Student: The target is a bacterial cupin type-2 domain-containing protein: MADKTVSYAKEFSKPDERREFKGHGHLDVLSFENGREGVSIGKGVFEPGWKWTNDLKPLAGTESCEAEHTGYCLKGKMVIKMNDGKEFTIKEGEAFYISPGHDAWVVGNEPCELLDFSGFREYAKAKDKKEAA

The starting binder is an antibody Fv: VH: EVQLQESGPSLVKPSQTLSLTCSVTGDSISSDIWSWIRKFPGNKLEYMGYIDYDGDTEYHPSLKSRISITRDTSKNQYYLQLNSVTTEDTATYYCASTVKKVWGAGTTVTVSS VL: DIVLTQSPATLSVTPGDSVSLSCRASQSIDGNLHWYQQKSHESPRLLIKYATTLMSGIPSRFSGSGSGTDFTLSINSVETEDFGMYFCQQVKNNLRTFGGGTKLEIK

Computed backbone of the complex, before any changes:
Amino acid sequence: MADKTVSYAKEFSKPDERREFKGHGHLDVLSFENGREGVSIGKGVFEPGWKWTNDLKPLAGTESCEAEHTGYCLKGKMVIKMNDGKEFTIKEGEAFYISPGHDAWVVGNEPCELLDFSGFREYAKAKDKKEAA
Amino acid sequence: EVQLQESGPSLVKPSQTLSLTCSVTGDSISSDIWSWIRKFPGNKLEYMGYIDYDGDTEYHPSLKSRISITRDTSKNQYYLQLNSVTTEDTATYYCASTVKKVWGAGTTVTVSS
Amino acid sequence: DIVLTQSPATLSVTPGDSVSLSCRASQSIDGNLHWYQQKSHESPRLLIKYATTLMSGIPSRFSGSGSGTDFTLSINSVETEDFGMYFCQQVKNNLRTFGGGTKLEIK
């Protein structure tokens, strides 16, 4: 890799990678590699009917989502249910932190769109990120 | 196979309340988001509102003062109530689901004295 | 509110012609658009979800394109069973508004 670009911008309409959620949405990833370990920003588009247990658990191979998420809700609403039973709703305009050990699902009749600044980096890519071809 | 069927009166007088039932078979009403949509004589469609998994509703702003969407999970049905109808409410009314993307056959309601 | 404008209002064609139907949104809805077909005395049938995804069981002569504000439904070689009304629906917001429709009729 011989990248010489130091400062630059990208748009999610041309993602470096797209990962599919079996018809209930997708994750677009923008990767930035500039002299340090890769930095990624993810944009998840979660359609009505999306639920982590149904749509991502088969790929993750764990009982619950073990990823840590720091991000921002661009549109819609999502309920987060922690393994201890605590529930809360992320909605448009909110920044969020979600610790490991949770389930999640879209609420409402519109897609939920989230930016993720940390957790999507390893989401469904630890083994094979090629399922969506 | 998921099926939706509308039922209710075909004729309602002005100022009365229009009440329709959507009966769902082949799926649990708790597993989807359910809406009412109507088609006016000029082939214009209007999304009236919906009821979600938790029973929360949202309604078209022009109808908000007189519409109610409710459900009965034990009967696997959901309902439209539209108060104070006028002849402008004459339409074919459909129930529909968001996740399964299924529509009922529709029921035509005429508002006339 | 997001307004969808469909054009033309009526399209008269001969079977075998290829056609394009337009839907324009008053603001960006990204790819959040559905296309429906409604024939006389039938309920609407979903043809295309999210602008480009053909629903199972829909003939491959139907396709959708566009994003943002401008969307197109294309029918390659219209067949007699294709005549009827076509509606676009925005699905970006909870209240899923419809366009005014295009009538596809035999010339």

Tutor: The structures and binding effects are computed, not measured, and may be mistaken.

Student: Numbering sequentially along the heavy chain (HC) and light chain (LC), the first mutant is HC I33S/T98R. Ile33 rests against target Asn109, while Thr98 touches target Pro48 and hydrogen-bonds to Asn109. How well does it bind?

Tutor: Probably far less well than the start, and no reliable bound arrangement emerges. Serine may give up packing, or arginine may crowd a spot suited to threonine.

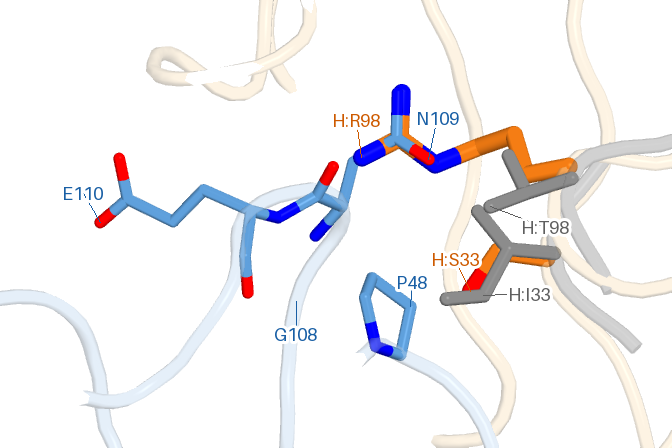
HC I33S/T98R is overlaid on the earlier pose, with old side chains gray, new ones orange, and target Pro48 and Asn109 blue. Dashes in these pictures mark polar contacts in a single prediction; some don't hold up in repeat predictions, and the text doesn't count them.

Student: In LC N32K/N94H, Asn32 only grazes target Pro111 and Glu113, whereas Asn94 lies against target Asn109 and Glu110 and hydrogen-bonds to their backbone. Is this a better binder than the best design so far?

Tutor: No, it's predicted to be much poorer, with an uncertain placement. Losing the asparagine's bonds may contribute, but the lysine could also be responsible.

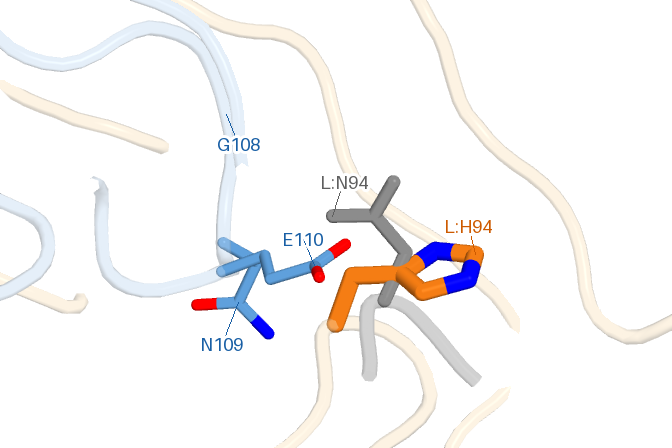
LC N94H is shown beside target Gly108, Asn109 and Glu110.

Student: LC N94D alone changes that same partner of target Asn109 and Glu110. Which way does affinity shift?

Tutor: Downward; it is expected to drop sharply. No dependable contacts emerge. Aspartate keeps roughly the same shape, so its negative charge near target Glu110 is a plausible cost in this setting.

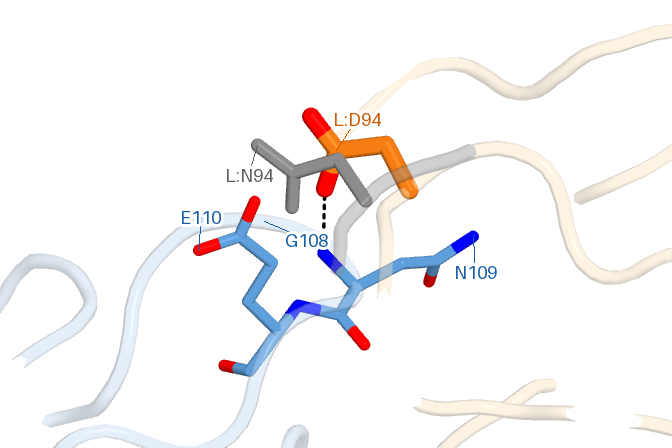
LC N94D appears with target Gly108, Asn109 and Glu110.

Student: HC Y50N/LC N94D also replaces a CDR-H2 tyrosine that leans on target Asn109. What outcome would you anticipate?

Tutor: A large predicted decline, without a settled binding position. Removing the ring probably costs packing, but N94D fares badly by itself, so the tyrosine's share is unknown.

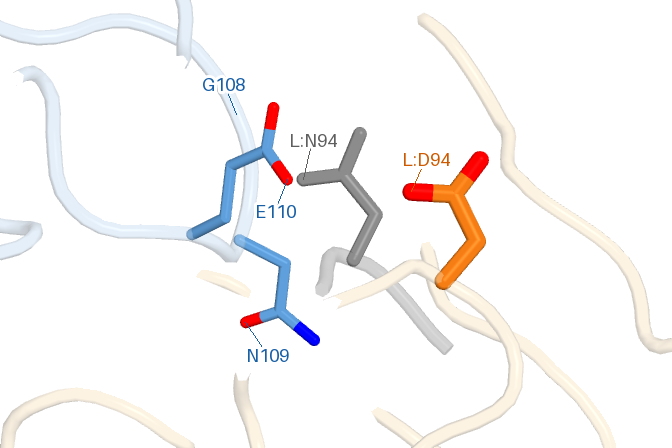
LC N94D is superimposed on the earlier pose near target Asn109 and Glu110.

Student: LC N94H/R96H changes two CDR-L3 residues: Asn94 again, and Arg96, which also hydrogen-bonds to the backbone of target Asn109. How well does this mutant bind?

Tutor: Probably about as well as before, so the start remains the best design so far. His94 rests on target Asn109 and uses its own backbone to bond with Asn109 and Glu110. His96 keeps the arginine's bond, and LC Lys49 gains packing against target Gly23. The hold on this target loop seems preserved, so Asn94 is not indispensable.

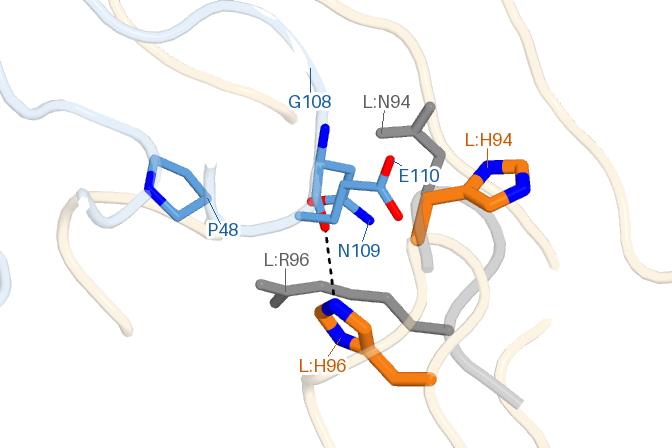
LC N94H/R96H is drawn with target Pro48, Asn109 and Glu110.

Student: In LC D30N/N93I, Asp30 forms a salt bridge with target Lys75 but sits near the like charge of target Glu113. Asn93 just brushes target Asn109 and Glu110. Does this beat the best design so far?

Tutor: No, modelled binding is far poorer, and the complex is ill defined. Losing the salt bridge may outweigh any relief from repulsion, though the isoleucine could also disturb its loop.

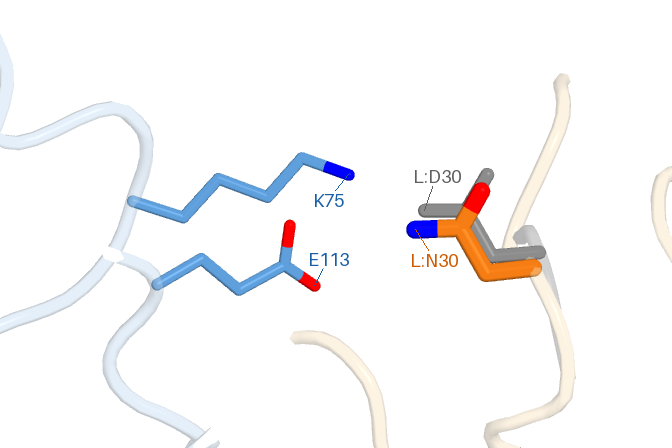
LC D30N is laid onto the earlier pose beside target Lys75 and Glu113.

Student: HC Y50Q/LC N94K replaces the tyrosine and asparagine that both contact target Asn109. In which direction does affinity move?

Tutor: Steeply downward in the prediction, with no trustworthy contacts to inspect. Lysine might seem a match for target Glu110, but two flexible side chains may be poor substitutes for a ring and a short hydrogen-bonding group.

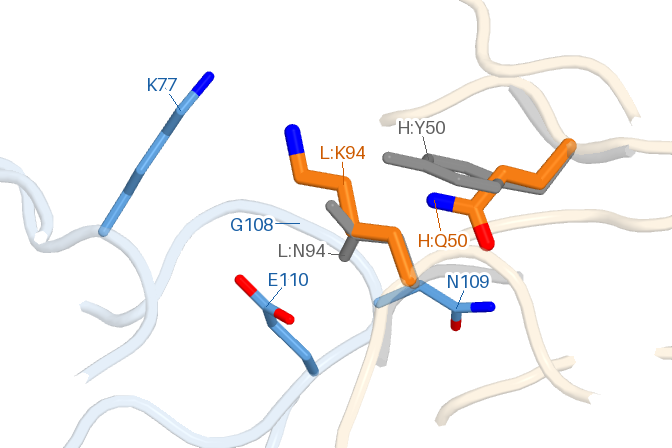
HC Y50Q/LC N94K is overlaid on the earlier pose near target Lys77, Asn109 and Glu110.

Student: HC V99Q/LC N32M changes a CDR-H3 valine lying against target Gly49 and the asparagine skimming target Pro111 and Glu113. What would you expect?

Tutor: A steep decline in computed binding, with no convincing fit. Glycine leaves the target backbone accessible, which may suit compact valine better than long, polar glutamine. The methionine's effect can't be separated out.

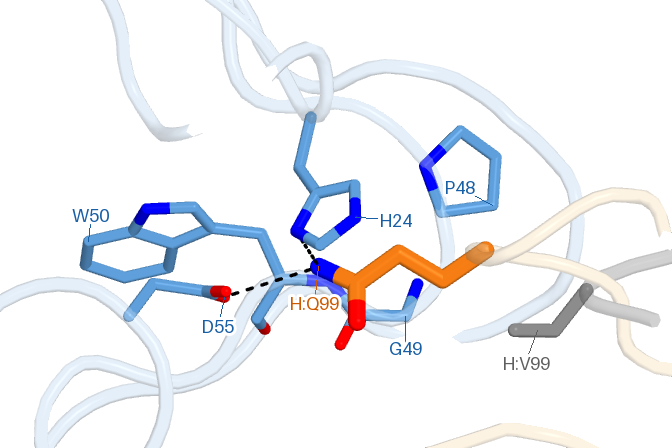
HC V99Q is shown among target His24, Pro48, Gly49 and Trp50.

Student: In HC D52E/T98M, Asp52 has no lasting target contact, while Thr98 meets target Pro48 and Asn109. How well does this one bind?

Tutor: Probably much less well, and its position on the target is unresolved. Like arginine earlier, methionine is longer than threonine and lacks its hydroxyl. That suggests a need for something small and polar, though neither replacement comes alone.

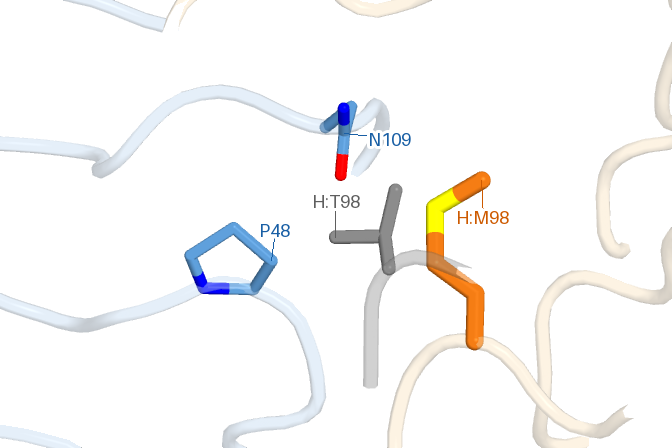
HC T98M appears beside target Pro48 and Asn109.

Student: LC D30W/Y50E replaces the salt-bridge partner of target Lys75 and a CDR-L2 tyrosine resting on target Glu47. Is it a better binder than the best design so far?

Tutor: No, it's expected to be far weaker, with no clear binding mode. Tryptophan cannot form the salt bridge, and glutamate puts negative charge beside Glu47. Either could hurt.

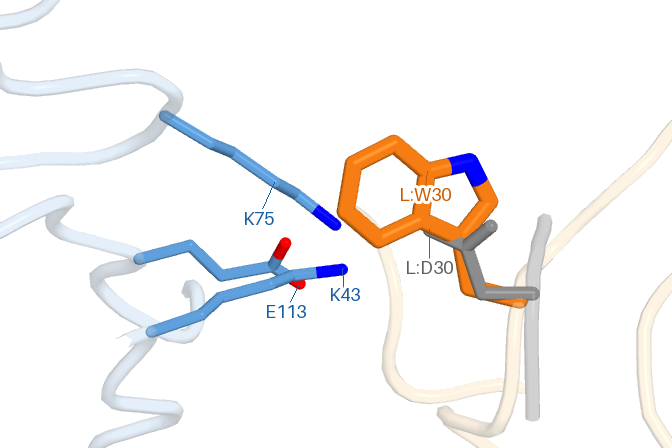
LC D30W is drawn with target Lys43, Lys75 and Glu113.

Student: HC V99T/LC V91T changes the valine on target Gly49 and another that scarcely reaches target Glu110 and Pro111. Which way does affinity go?

Tutor: Downward; a large drop is predicted, and the placement is unreliable. Threonine is about valine's size, so added polarity at one or both sites is the likelier cause.

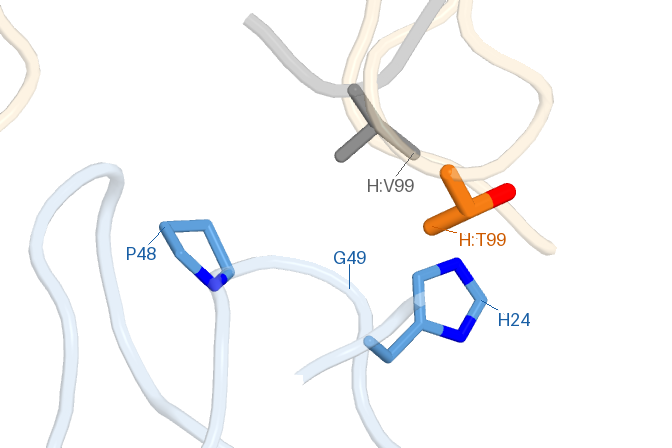
HC V99T sits near target His24, Pro48 and Gly49.

Student: Still working from the start, LC N32Y/N94D alters the faint CDR-L1 contact with target Pro111 and Glu113, plus the asparagine bonded to target Asn109 and Glu110. What do you anticipate?

Tutor: A predicted improvement, and both edits carry forward. Tyr32 lies against target Lys75, Pro111 and Glu113 and hydrogen-bonds to Glu113. Asp94 keeps the hydrogen bonds but loses packing and sits near Glu110's like charge. The backbone of LC Lys92 gains a bond to target Lys75, while LC Arg96 loses its bond to Asn109.

Since N94D alone is strongly unfavorable, the gain points to Tyr32. Its ring probably fills space that asparagine leaves open, with a hydroxyl to meet the glutamate, a combination neither lysine nor methionine offers.

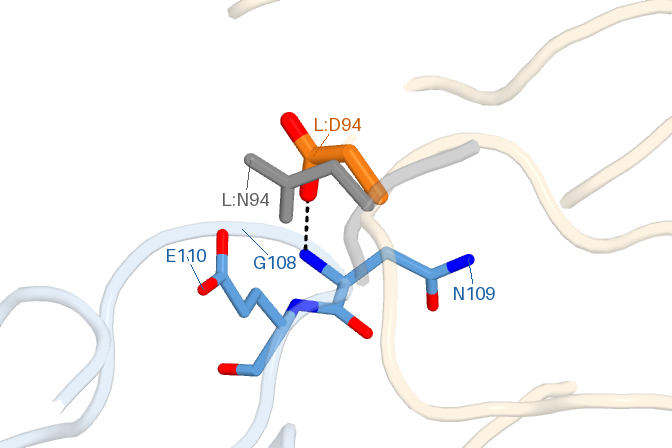
LC N94D is shown alongside target Gly108, Asn109 and Glu110.

Student: In that design, LC Arg96 only brushes target Pro48 and Asn109. After LC R96Y, how well does it bind?

Tutor: Probably better than before, making this the best design so far. Tyr96 restores the bond to the backbone of target Asn109 and presses against that residue. HC Thr98 also gains packing there, and HC Tyr53 bonds to the backbone of target Gly49. A rigid ring with a polar tip seems to fit this loop better than flexible arginine.

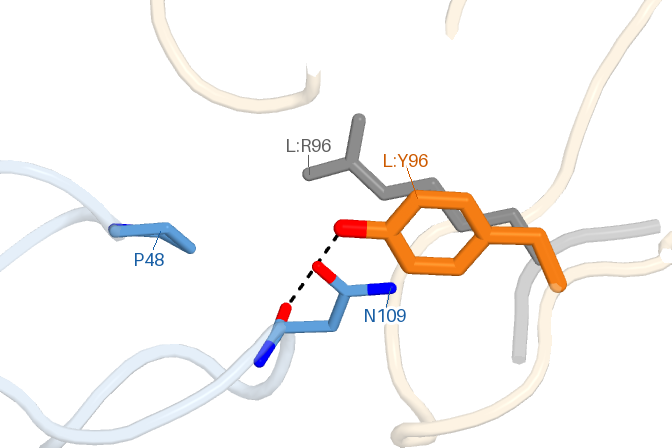
LC R96Y appears with target Pro48 and Asn109.

Student: HC Y53Q/LC K92F changes that tyrosine bonded to target Gly49 and the lysine whose backbone bonds to target Lys75. Is it better than the best design so far?

Tutor: Yes, it's predicted to be the better binder, and both edits stay. Gln53 hardly reaches Gly49, while Phe92 keeps the backbone bond and adds packing against Lys75. Phenylalanine may cover that lysine's hydrocarbon stem while removing a nearby positive charge, but neither edit can be credited separately.

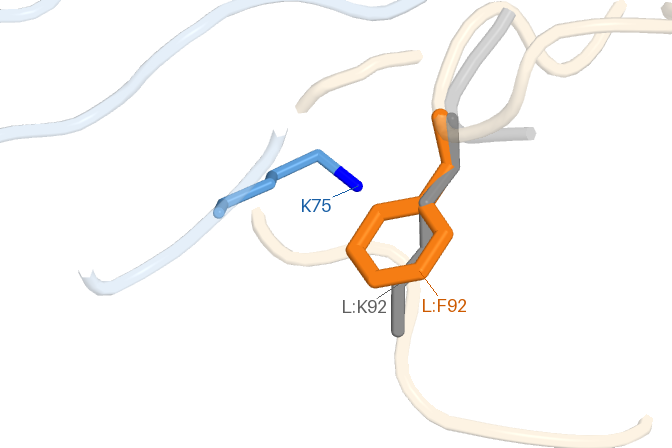
LC K92F is drawn beside target Lys75.

Student: Which design is best overall?

Tutor: The one carrying HC Y53Q and LC N32Y/K92F/N94D/R96Y. Its interface is confidently modelled, and it is predicted to bind far better than the start: VH: EVQLQESGPSLVKPSQTLSLTCSVTGDSISSDIWSWIRKFPGNKLEYMGYIDQDGDTEYHPSLKSRISITRDTSKNQYYLQLNSVTTEDTATYYCASTVKKVWGAGTTVTVSS VL: DIVLTQSPATLSVTPGDSVSLSCRASQSIDGYLHWYQQKSHESPRLLIKYATTLMSGIPSRFSGSGSGTDFTLSINSVETEDFGMYFCQQVFNDLYTFGGGTKLEIK

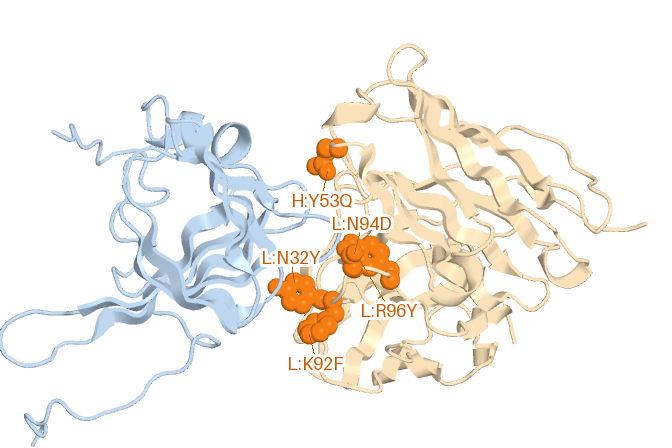
The whole final complex shows the target in pale blue, the binder in pale orange, and side chains differing from the start as orange spheres.

Student: What does this target want from a binder?

Tutor: The predictions favor surrounding target Asn109 with packing and hydrogen bonds, supplied by HC Tyr47, Tyr50 and Thr98 and LC Asp94 and Tyr96. They also favor aromatic cover for target Lys75, from LC Tyr32 and Phe92, with Tyr32 reaching target Val45, Pro111 and Glu113 too. The tyrosines at LC 32 and 96 have the clearest individual support.

Around these, the predictions favor keeping nonpolar HC Ile33 against target Gly108, HC Val99 against target His24 and Gly49, and the ring of LC Tyr50 against target Glu47. LC 94 depends on its neighbors, and aspartate there appears tolerated alongside Tyr32, with no sign that it helps.

They discourage long side chains at HC 98, polar ones at HC 99, and removing the ring at position 50 of either chain, although those warnings come from paired edits. Mutants replacing LC Asp30 also fare poorly, but its salt bridge is absent from the final model, so the contacts there don't explain a need for it.